# Nanobody substitutions against a STAS-like domain-containing protein

Target, a STAS-like domain-containing protein from a Hyphomicrobiales bacterium (possibly one domain of it): MIRVLDIVPSADTTEQGLALLTHLLRGLRQEGDVVISFDGLRTATPSFVNASFVELLRDYPLEEIKRRVKVVKSTRLINEVIKERLFREAKLRAA

Starting binder, a 113-residue nanobody: QVQLQESGGGLVQAGGSLRLSCAASGNISSILEVGWYRQAPGKEREFVAAIYINGVIDYADSVKGRFTISRDNAKNTVYLQMNSLKPEDTAVYYCASGADKYWGQGTQVTVSS

The predicted pose of the binder on its target:
């Protein structure tokens, strides 16, 4: 399990998103699921989400991300940003 | 689609050094992850080292302190400097972007005792 606040002090910037991306790529290189905890965070910016979860679409199809990347201890606001940005980018790649 | 080409392998005595090169056909600074992997005969391919887009570096425990990965954006190349080589390092070495995306033919490293 990867806790976002153990990696970065907030979920706000592109640089913070790239730090999480590194942990996502490291986890996905191995077998099994990658579990991300947003414990202690209420929000995440589009910049953070784009540089972390959305960037995975360059190397992984959406269905694999949905199946293997598990978000826990999150909020509705965080989940909405992640879902909206992933779906938007996946649609653009399918068009 | 960025293609990666390995080179620099050879035969070396134990305790020796080699530097492997991973040359990119495109802009290497935009690649999320460039990794080195190796596979000995009859064994599974194993992770050796990676450098990420933001400059973070990972090493397998078996090579920490002996191998150094680096990236030269001007030469569009990732290097693996291998020092204090052991017979156990004998393998075909591959570089790839993303864990399993574009496996080439690799470059043979043979470490004799």
């Amino acid at each position: 399990m990867i806790r976002v606040l153990d990696i970065v002090p907030s979920a706000d910037t592109t640089e913070q998103g790239l730090a999480l991306l590194t942990h996502l790529l490291r986890g996905l290189r191995q077998e099994g699921d990658v579990v991300i905890s947003f414990d202690g965070l209420r929000t995440a910016t589009p910049s953070f989400v784009n540089a972390s979860f959305v960037e995975l679409l360059r190397d992984y199809p959406l269905e694999e991300i949905k199946r293997r990347v598990k978000v826990v201890k999150s909020t509705r606001l965080i989940n909405e940003v992640i879902k909206e940005r992933l779906f938007r980018e996946a649609k653009l790649r399918a068009a | 689609q960025v293609q990666l080409q390995e080179s620099g392998g050879g035969l070396v005595q134990a305790g020796g050094s080699l530097r492997l090169s991973c040359a990119a056909s495109g802009n290497i600074s935009s690649i999320l992850e460039v990794g080195w992997y190796r596979q000995a005969p009859g064994k599974e391919r194993e992770f050796v080292a990676a450098i990420y887009i933001n400059g973070v570096i990972d090493y397998a425990d078996s090579v920490k302190g002996r191998f150094t990965i680096s990236r030269d954006n001007a030469k569009n190349t990732v290097y693996l400097q291998m020092n204090s080589l052991k017979p156990e390092d004998t393998a075909v070495y591959y570089c790839a972007s993303g864990a399993d995306k574009y496996w080439g033919q690799g470059t043979q490293v043979t470490v004799s005792s």

The target site comprised helical residues Leu18, Thr22, Leu25, Arg26, Arg29, Glu55, Leu56, Arg58, Asp59 and Glu64, with Tyr60 and Pro61 in a loop. All structures and binding effects here were computed, and none was measured at the bench. Numbering is sequential along each chain and follows no antibody scheme.

At the start, the nanobody's CDR1 placed Leu32 against target Leu25, Glu55, Arg58 and Asp59, while Glu33 paired with target Arg29. In CDR2, Tyr52, Asn54 and Val56 gathered around target Thr22, and Asp58 formed salt bridges with target Arg26 and Arg29. Framework residues Tyr37 and Phe47 also lay against that Arg29. Each design was made from the best one so far, the incumbent, and compared with it. Substitutions always refer to the binder.

Design 1. Lys101Arg was predicted to be neutral for binding. In CDR3, the lysine had only grazed target Tyr60, and the arginine similarly brushed target Asp59 and Pro61. Exchanging one long cation for another at the rim apparently changed little, and the starting design remained the incumbent.

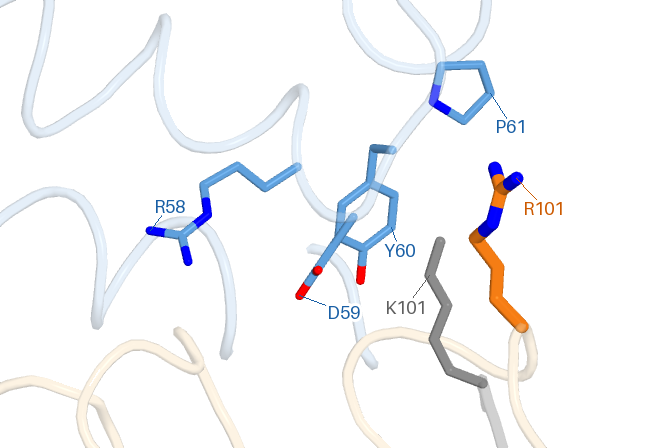
Lys101Arg near target Arg58, Asp59, Tyr60 and Pro61, with the old side chain gray, the new one orange and target residues blue. The close-ups each come from a single predicted structure, whose polar contacts are dashed; the text goes by what most predictions agree on, which may be fewer bonds.

Design 2. Asp58Thr, compared with the incumbent, was predicted to reduce affinity sharply. The CDR2 aspartate had bridged target Arg26 and Arg29, and with threonine the complex could not be modelled reliably. A neutral side chain cannot offset those positive charges, which probably explained the loss. Asp58 stayed.

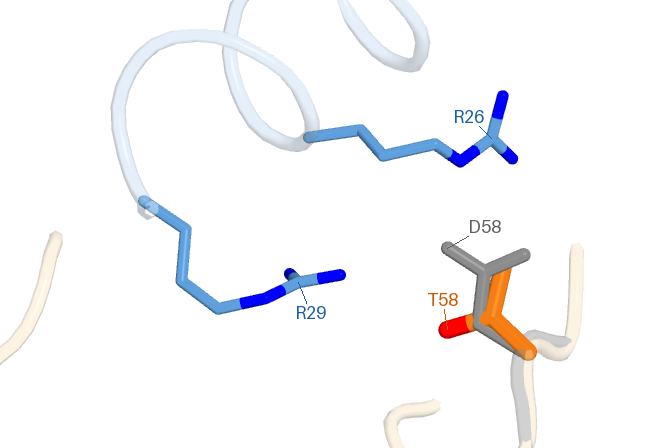
Asp58Thr beside target Arg26 and Arg29, with the variant laid onto the earlier pose.

Design 3. Honestly, the Ile53Leu mutant looked like a step backward in predicted binding. The CDR2 isoleucine had lightly touched target Leu18, and leucine did the same while also skimming target Arg58. These faint contacts did not explain the decline. The substitution was dropped.

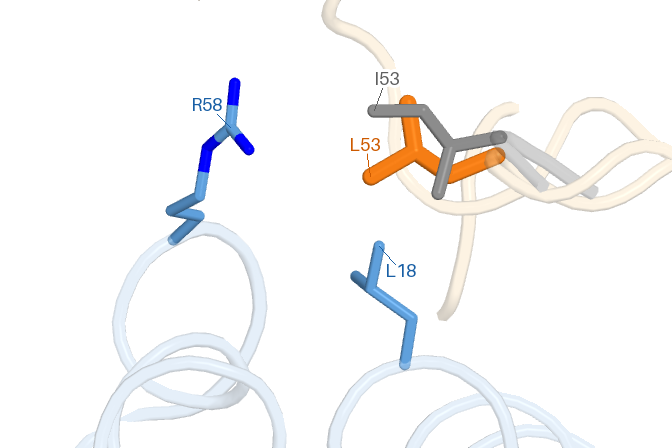
Ile53Leu with target Leu18 and Arg58.

Design 4. The modelled grip of the Tyr52Asn/Asp58Glu variant neither tightened nor loosened. Tyr52 had rested against target Thr22 and Leu25 and hydrogen-bonded to target Arg29, whereas asparagine scarcely reached Leu25. Glu58 kept the salt bridges to target Arg26 and Arg29, suggesting that charge mattered more there than length. Binder Tyr37, Asn54 and Val56 lost contacts, but binder Glu33 settled against target Leu25 and Arg29 and gained a backbone hydrogen bond with target Asp59. Gains and losses may have cancelled, and neither substitution was kept.

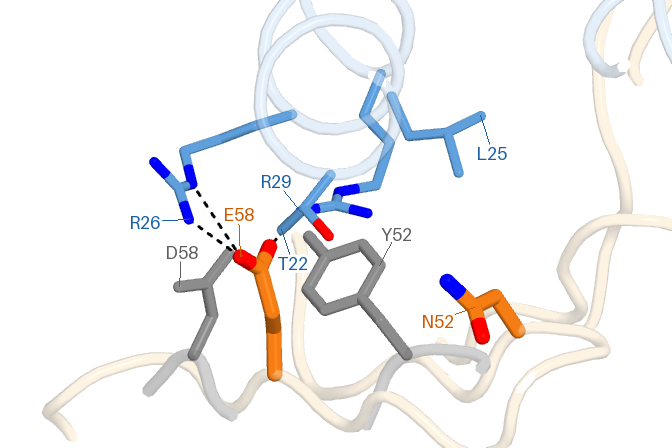
Tyr52Asn/Asp58Glu with target Thr22, Leu25, Arg26 and Arg29.

Design 5. Ser30Arg/Lys101Arg was computed to be favorable for binding. In CDR1, Arg30 preserved the serine's backbone hydrogen bond to target Arg58, although it brought like charges close together. Arg101 formed a salt bridge with target Glu64, where lysine had merely grazed target Tyr60. That bridge plausibly helped, but Lys101Arg alone had neither formed it nor improved design 1, so the gain could be assigned only to the pair. This design became the incumbent.

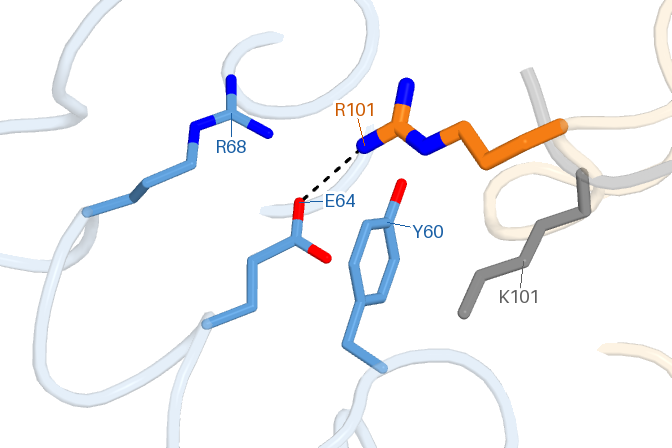
The Lys101Arg substitution near target Tyr60, Glu64 and Arg68, with the old binder laid onto the new pose.

Design 6. Relative to the new incumbent, Glu33Arg was expected to reduce affinity. Glutamate had paired with target Arg29. The arginine instead formed salt bridges with target Glu55 and Asp59 and a hydrogen bond to the Glu55 backbone, with the nanobody in a different pose. A positive charge near Arg29 may have displaced the binder into a poorer fit despite the new ion pairs. It was not retained.

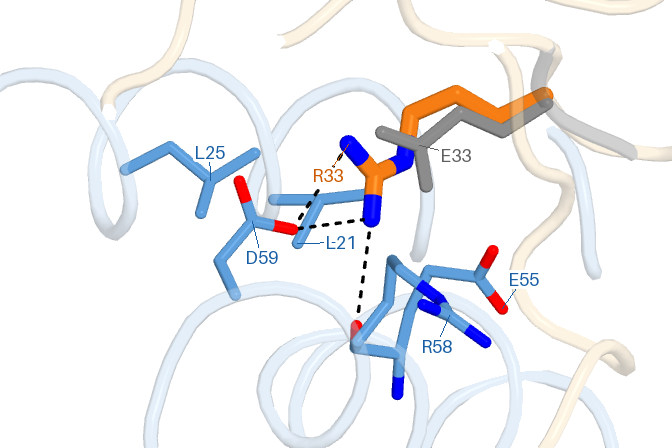
Glu33Arg with target Leu21, Leu25, Glu55, Arg58 and Asp59, the old binder laid onto the new pose.

Design 7. The Tyr52His/Asn54Ser mutant looked like a long step backward in the predictions. Histidine lay against target Leu21 and Leu25 but lacked the tyrosine's contact with target Thr22 and hydrogen bond to target Arg29. Ser54 made no lasting contact, where asparagine had hydrogen-bonded to Thr22. Binder Leu32 gained contacts, while Arg30 and Tyr37 lost some. Shortening both CDR2 side chains probably weakened their hold on the helix, though their shares could not be separated. The incumbent stood.

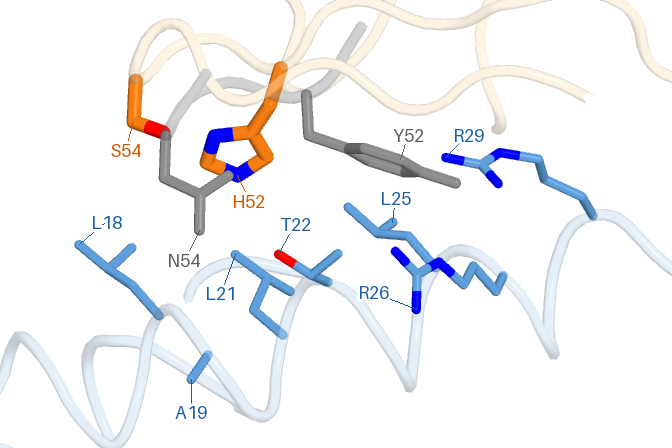
Tyr52His/Asn54Ser with target Leu18, Ala19, Leu21, Thr22, Leu25, Arg26 and Arg29.

Design 8. The predicted grip of the Asn54Ile variant loosened greatly. Isoleucine traded the hydrogen bond to target Thr22 for nonpolar contact with target Leu18. An amide seemed better suited to the threonine's hydroxyl, but design 4 had lost that bond at no net cost, so the branched shape of isoleucine may also have mattered. Asn54 was kept.

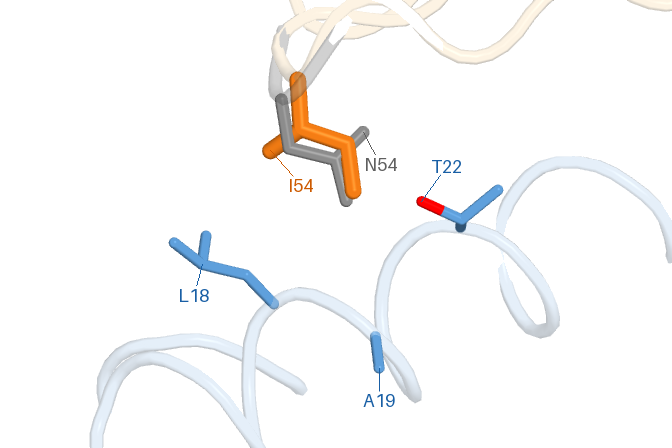
Asn54Ile with target Leu18, Ala19 and Thr22.

Design 9. Leu32Phe/Ala99Phe was predicted to be strongly unfavorable for binding. Leu32 had nestled against target Leu25, Arg58 and Asp59, and Ala99 in CDR3 against target Tyr60. The variant gave no trustworthy binding arrangement. Either aromatic ring, or both, may have been too bulky for these close contacts, and the pair was discarded.

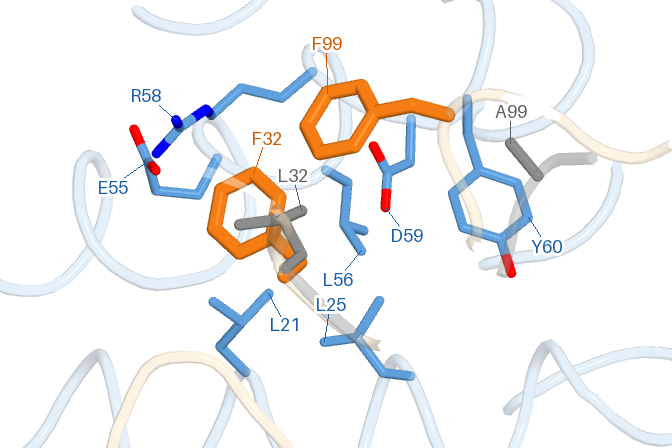
Leu32Phe/Ala99Phe laid onto the earlier pose, with target Leu21, Leu25, Glu55, Leu56, Arg58, Asp59 and Tyr60.

Design 10. Ile57Thr was predicted to preserve the incumbent's affinity. Neither residue at this CDR2 position engaged the target consistently, although neighboring binder Asp58 gained close contact with target Arg26. The added hydroxyl presumably had no target partner to act on. The incumbent was unchanged.

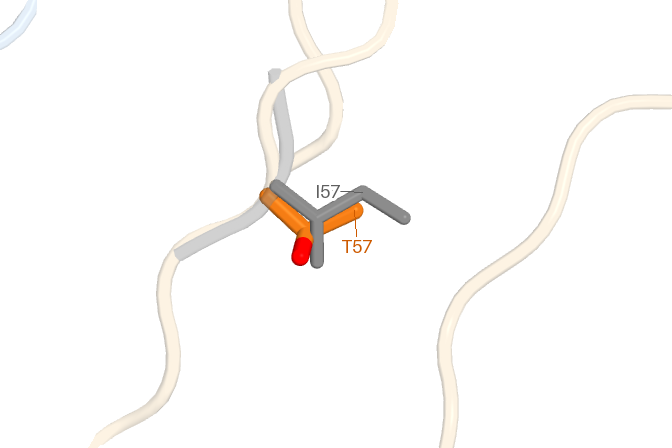
Ile57Thr, with no target residue near enough to be drawn.

Design 11. Glu33Asp/Ile53Met looked like a major setback for computed binding. Glu33 had paired with target Arg29, and Ile53 had lightly touched target Leu21 and Arg58, but the variant's placement was too uncertain to assign contacts. Aspartate may have been too short to reach Arg29. Since changing Ile53 alone had also been costly in design 3, neither substitution could be singled out. Both were dropped.

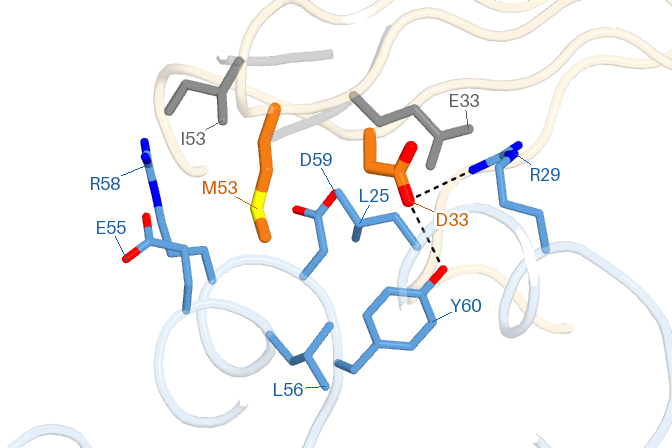
Glu33Asp/Ile53Met with target Leu25, Arg29, Glu55, Leu56, Arg58, Asp59 and Tyr60.

Design 12. The expected grip of the Asp58Gln/Gly98Trp variant loosened drastically, and no dependable complex emerged. Glutamine removed the charge that had paired with target Arg26 and Arg29, echoing design 2. Tryptophan put a large ring in CDR3 where glycine had just skimmed target Asp59 and Tyr60. Lost charge or crowding could each have been responsible, and neither change was carried forward.

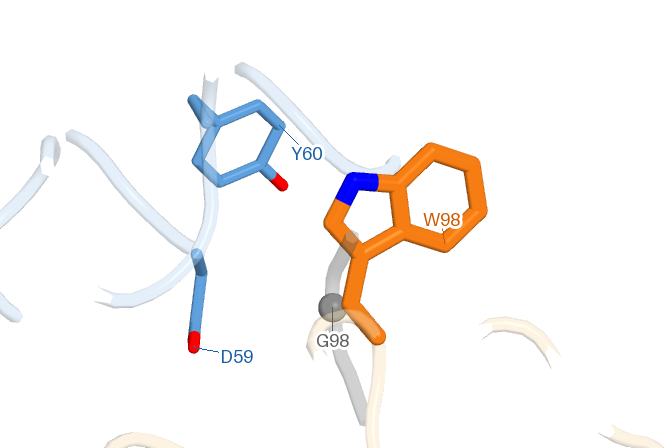
The Gly98Trp substitution beside target Asp59 and Tyr60.

Design 13. Glu33Trp was favorable for predicted binding. The salt bridge to target Arg29 gave way to an indole that lay against target Leu25 and Arg29 and hydrogen-bonded to target Tyr60. Binder Leu32 gained contact with target Leu56 and a backbone hydrogen bond with target Asp59. Binder Tyr52 shifted from target Thr22 toward Arg26, and binder Tyr37 left Arg29. A broad ring that could cover a leucine, flank an arginine and donate a hydrogen bond apparently outweighed the ion pair. This became the incumbent.

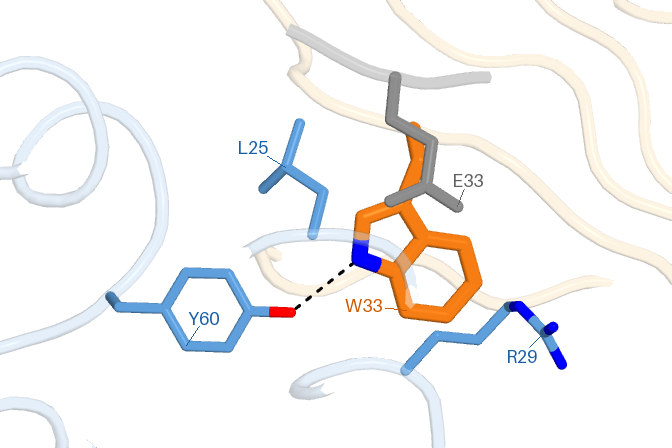
Glu33Trp with target Leu25, Arg29 and Tyr60.

Design 14. Gly98Ser, compared with that incumbent, was predicted to enhance affinity. Where glycine had made only glancing contact, serine fitted against target Asp59 and Tyr60 and hydrogen-bonded to Asp59. Binder Leu32 exchanged contact with target Glu55 for Tyr60, and binder Ala99 drew away from Asp59. A small hydroxyl side chain seemed to fill the gap while satisfying the acidic partner. The variant took over as incumbent.

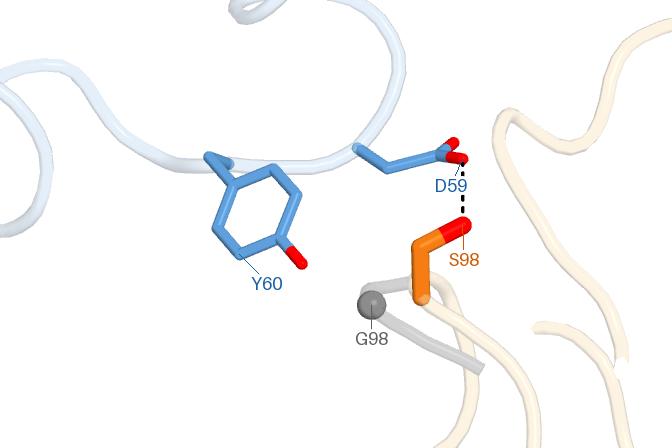
Gly98Ser with target Asp59 and Tyr60.

Design 15. Honestly, the Ser98Leu mutant looked like a large step backward in the modelling. Leucine still leaned on target Asp59 but lost the hydrogen bond and the contact with target Tyr60. A bulky nonpolar group beside a carboxylate was probably a poor match, consistent with the tryptophan-containing design 12. Ser98 stayed.

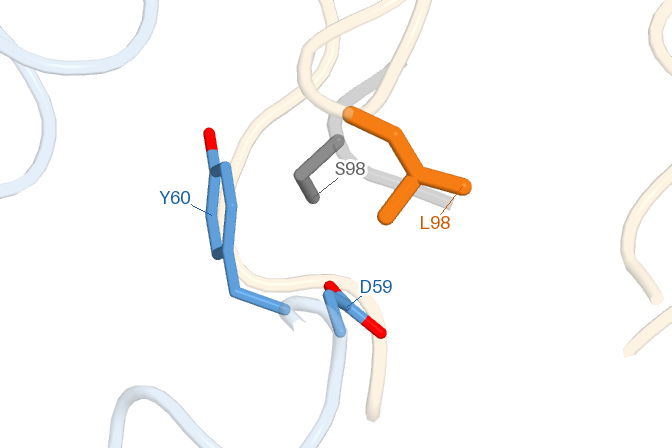
Ser98Leu with target Asp59 and Tyr60.

Design 16. The computed grip of the Leu32Ile variant loosened markedly. Isoleucine kept the contacts with target Leu25, Leu56, Arg58 and Asp59, including the backbone hydrogen bond, but no longer reached target Tyr60. Binder Trp33 also lost its contact with Leu25. Branching nearer the backbone probably disturbed how the neighboring CDR1 residues sat together, suggesting that shape mattered as well as hydrophobicity. Leu32 was retained.

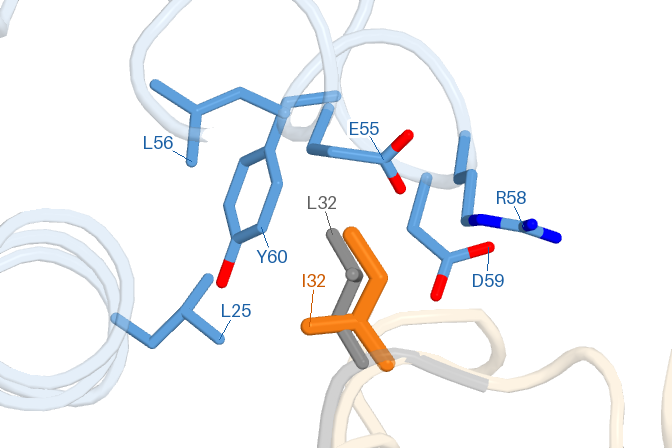
Leu32Ile with target Leu25, Glu55, Leu56, Arg58, Asp59 and Tyr60.

Design 17. Ile57Thr, repeated on the current incumbent, was predicted to be neutral for binding. As in design 10, neither side chain held a persistent contact with the target, so the position appeared to lie outside the working interface. It was not adopted.

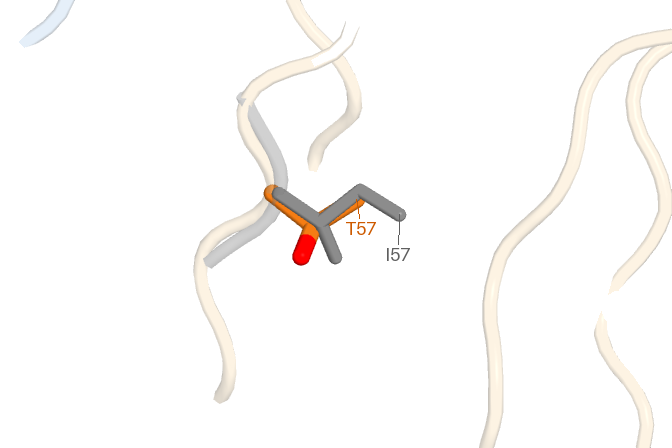
Ile57Thr, with no target residue within drawing range.

Design 18. Val56Ser was expected to preserve affinity for the target. The CDR2 valine had rested against target Thr22, while serine only brushed target Thr22 and Arg26. That small nonpolar contact apparently contributed little, and the incumbent remained.

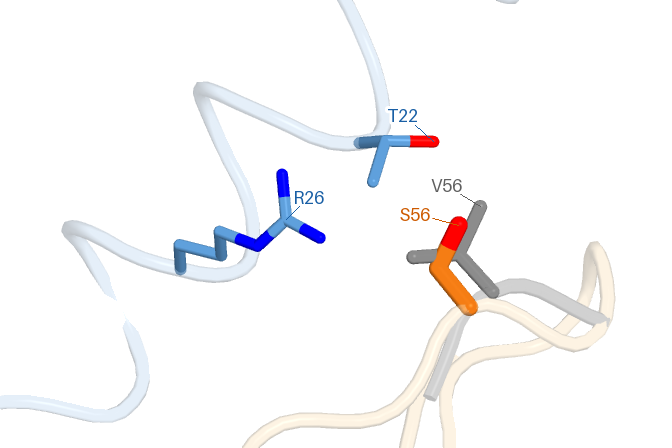
Val56Ser with target Thr22 and Arg26.

The best overall was design 14, which carried Ser30Arg/Glu33Trp/Gly98Ser/Lys101Arg. It was predicted to bind far better than the start, and its interface was modelled with confidence.

Final sequence: QVQLQESGGGLVQAGGSLRLSCAASGNISRILWVGWYRQAPGKEREFVAAIYINGVIDYADSVKGRFTISRDNAKNTVYLQMNSLKPEDTAVYYCASSADRYWGQGTQVTVSS

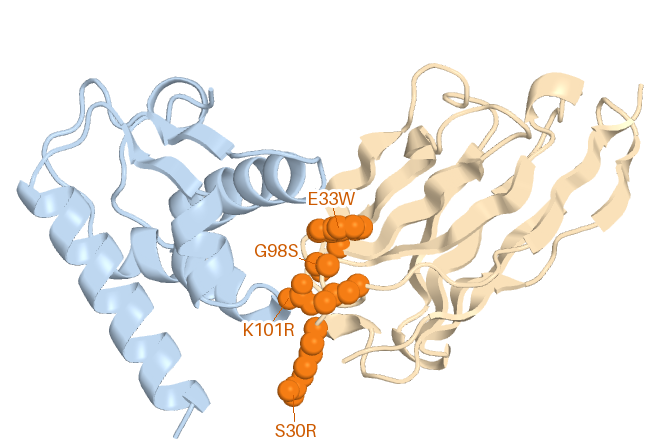
The whole final complex, with the target pale blue, the binder pale orange and side chains that differ from the start as orange spheres.

Against this target, the predictions favored a nonpolar core with polar anchors on either side. The core was binder Leu32, fitted among target Leu25, Leu56, Arg58, Asp59 and Tyr60, and binder Trp33, spanning target Leu25, Arg29 and Tyr60. One anchor was an acid at binder position 58 facing target Arg26 and Arg29, either aspartate or, in one paired design, glutamate. The other was a small hydrogen-bonding residue, serine, at binder position 98 beside target Asp59.

The predictions also favored keeping binder Ile53 and Asn54, the latter bonded to target Thr22. Binder Tyr52 and Phe47 supported the contact with target Arg29, though Tyr52 was replaceable in one combination. Binder Arg30 and Arg101 helped as a pair, but their role was uncertain, since neither the former's backbone bond nor the latter's salt bridge featured in the final interface. Binder positions 56 and 57 tolerated the small polar residues tried.

The changes to avoid in the binder, by these predictions, were removing the charge at 58, isoleucine at 32 or 54, arginine at 33, leucine at 53, bulky nonpolar groups at 98, and phenylalanines at 32 and 99 together.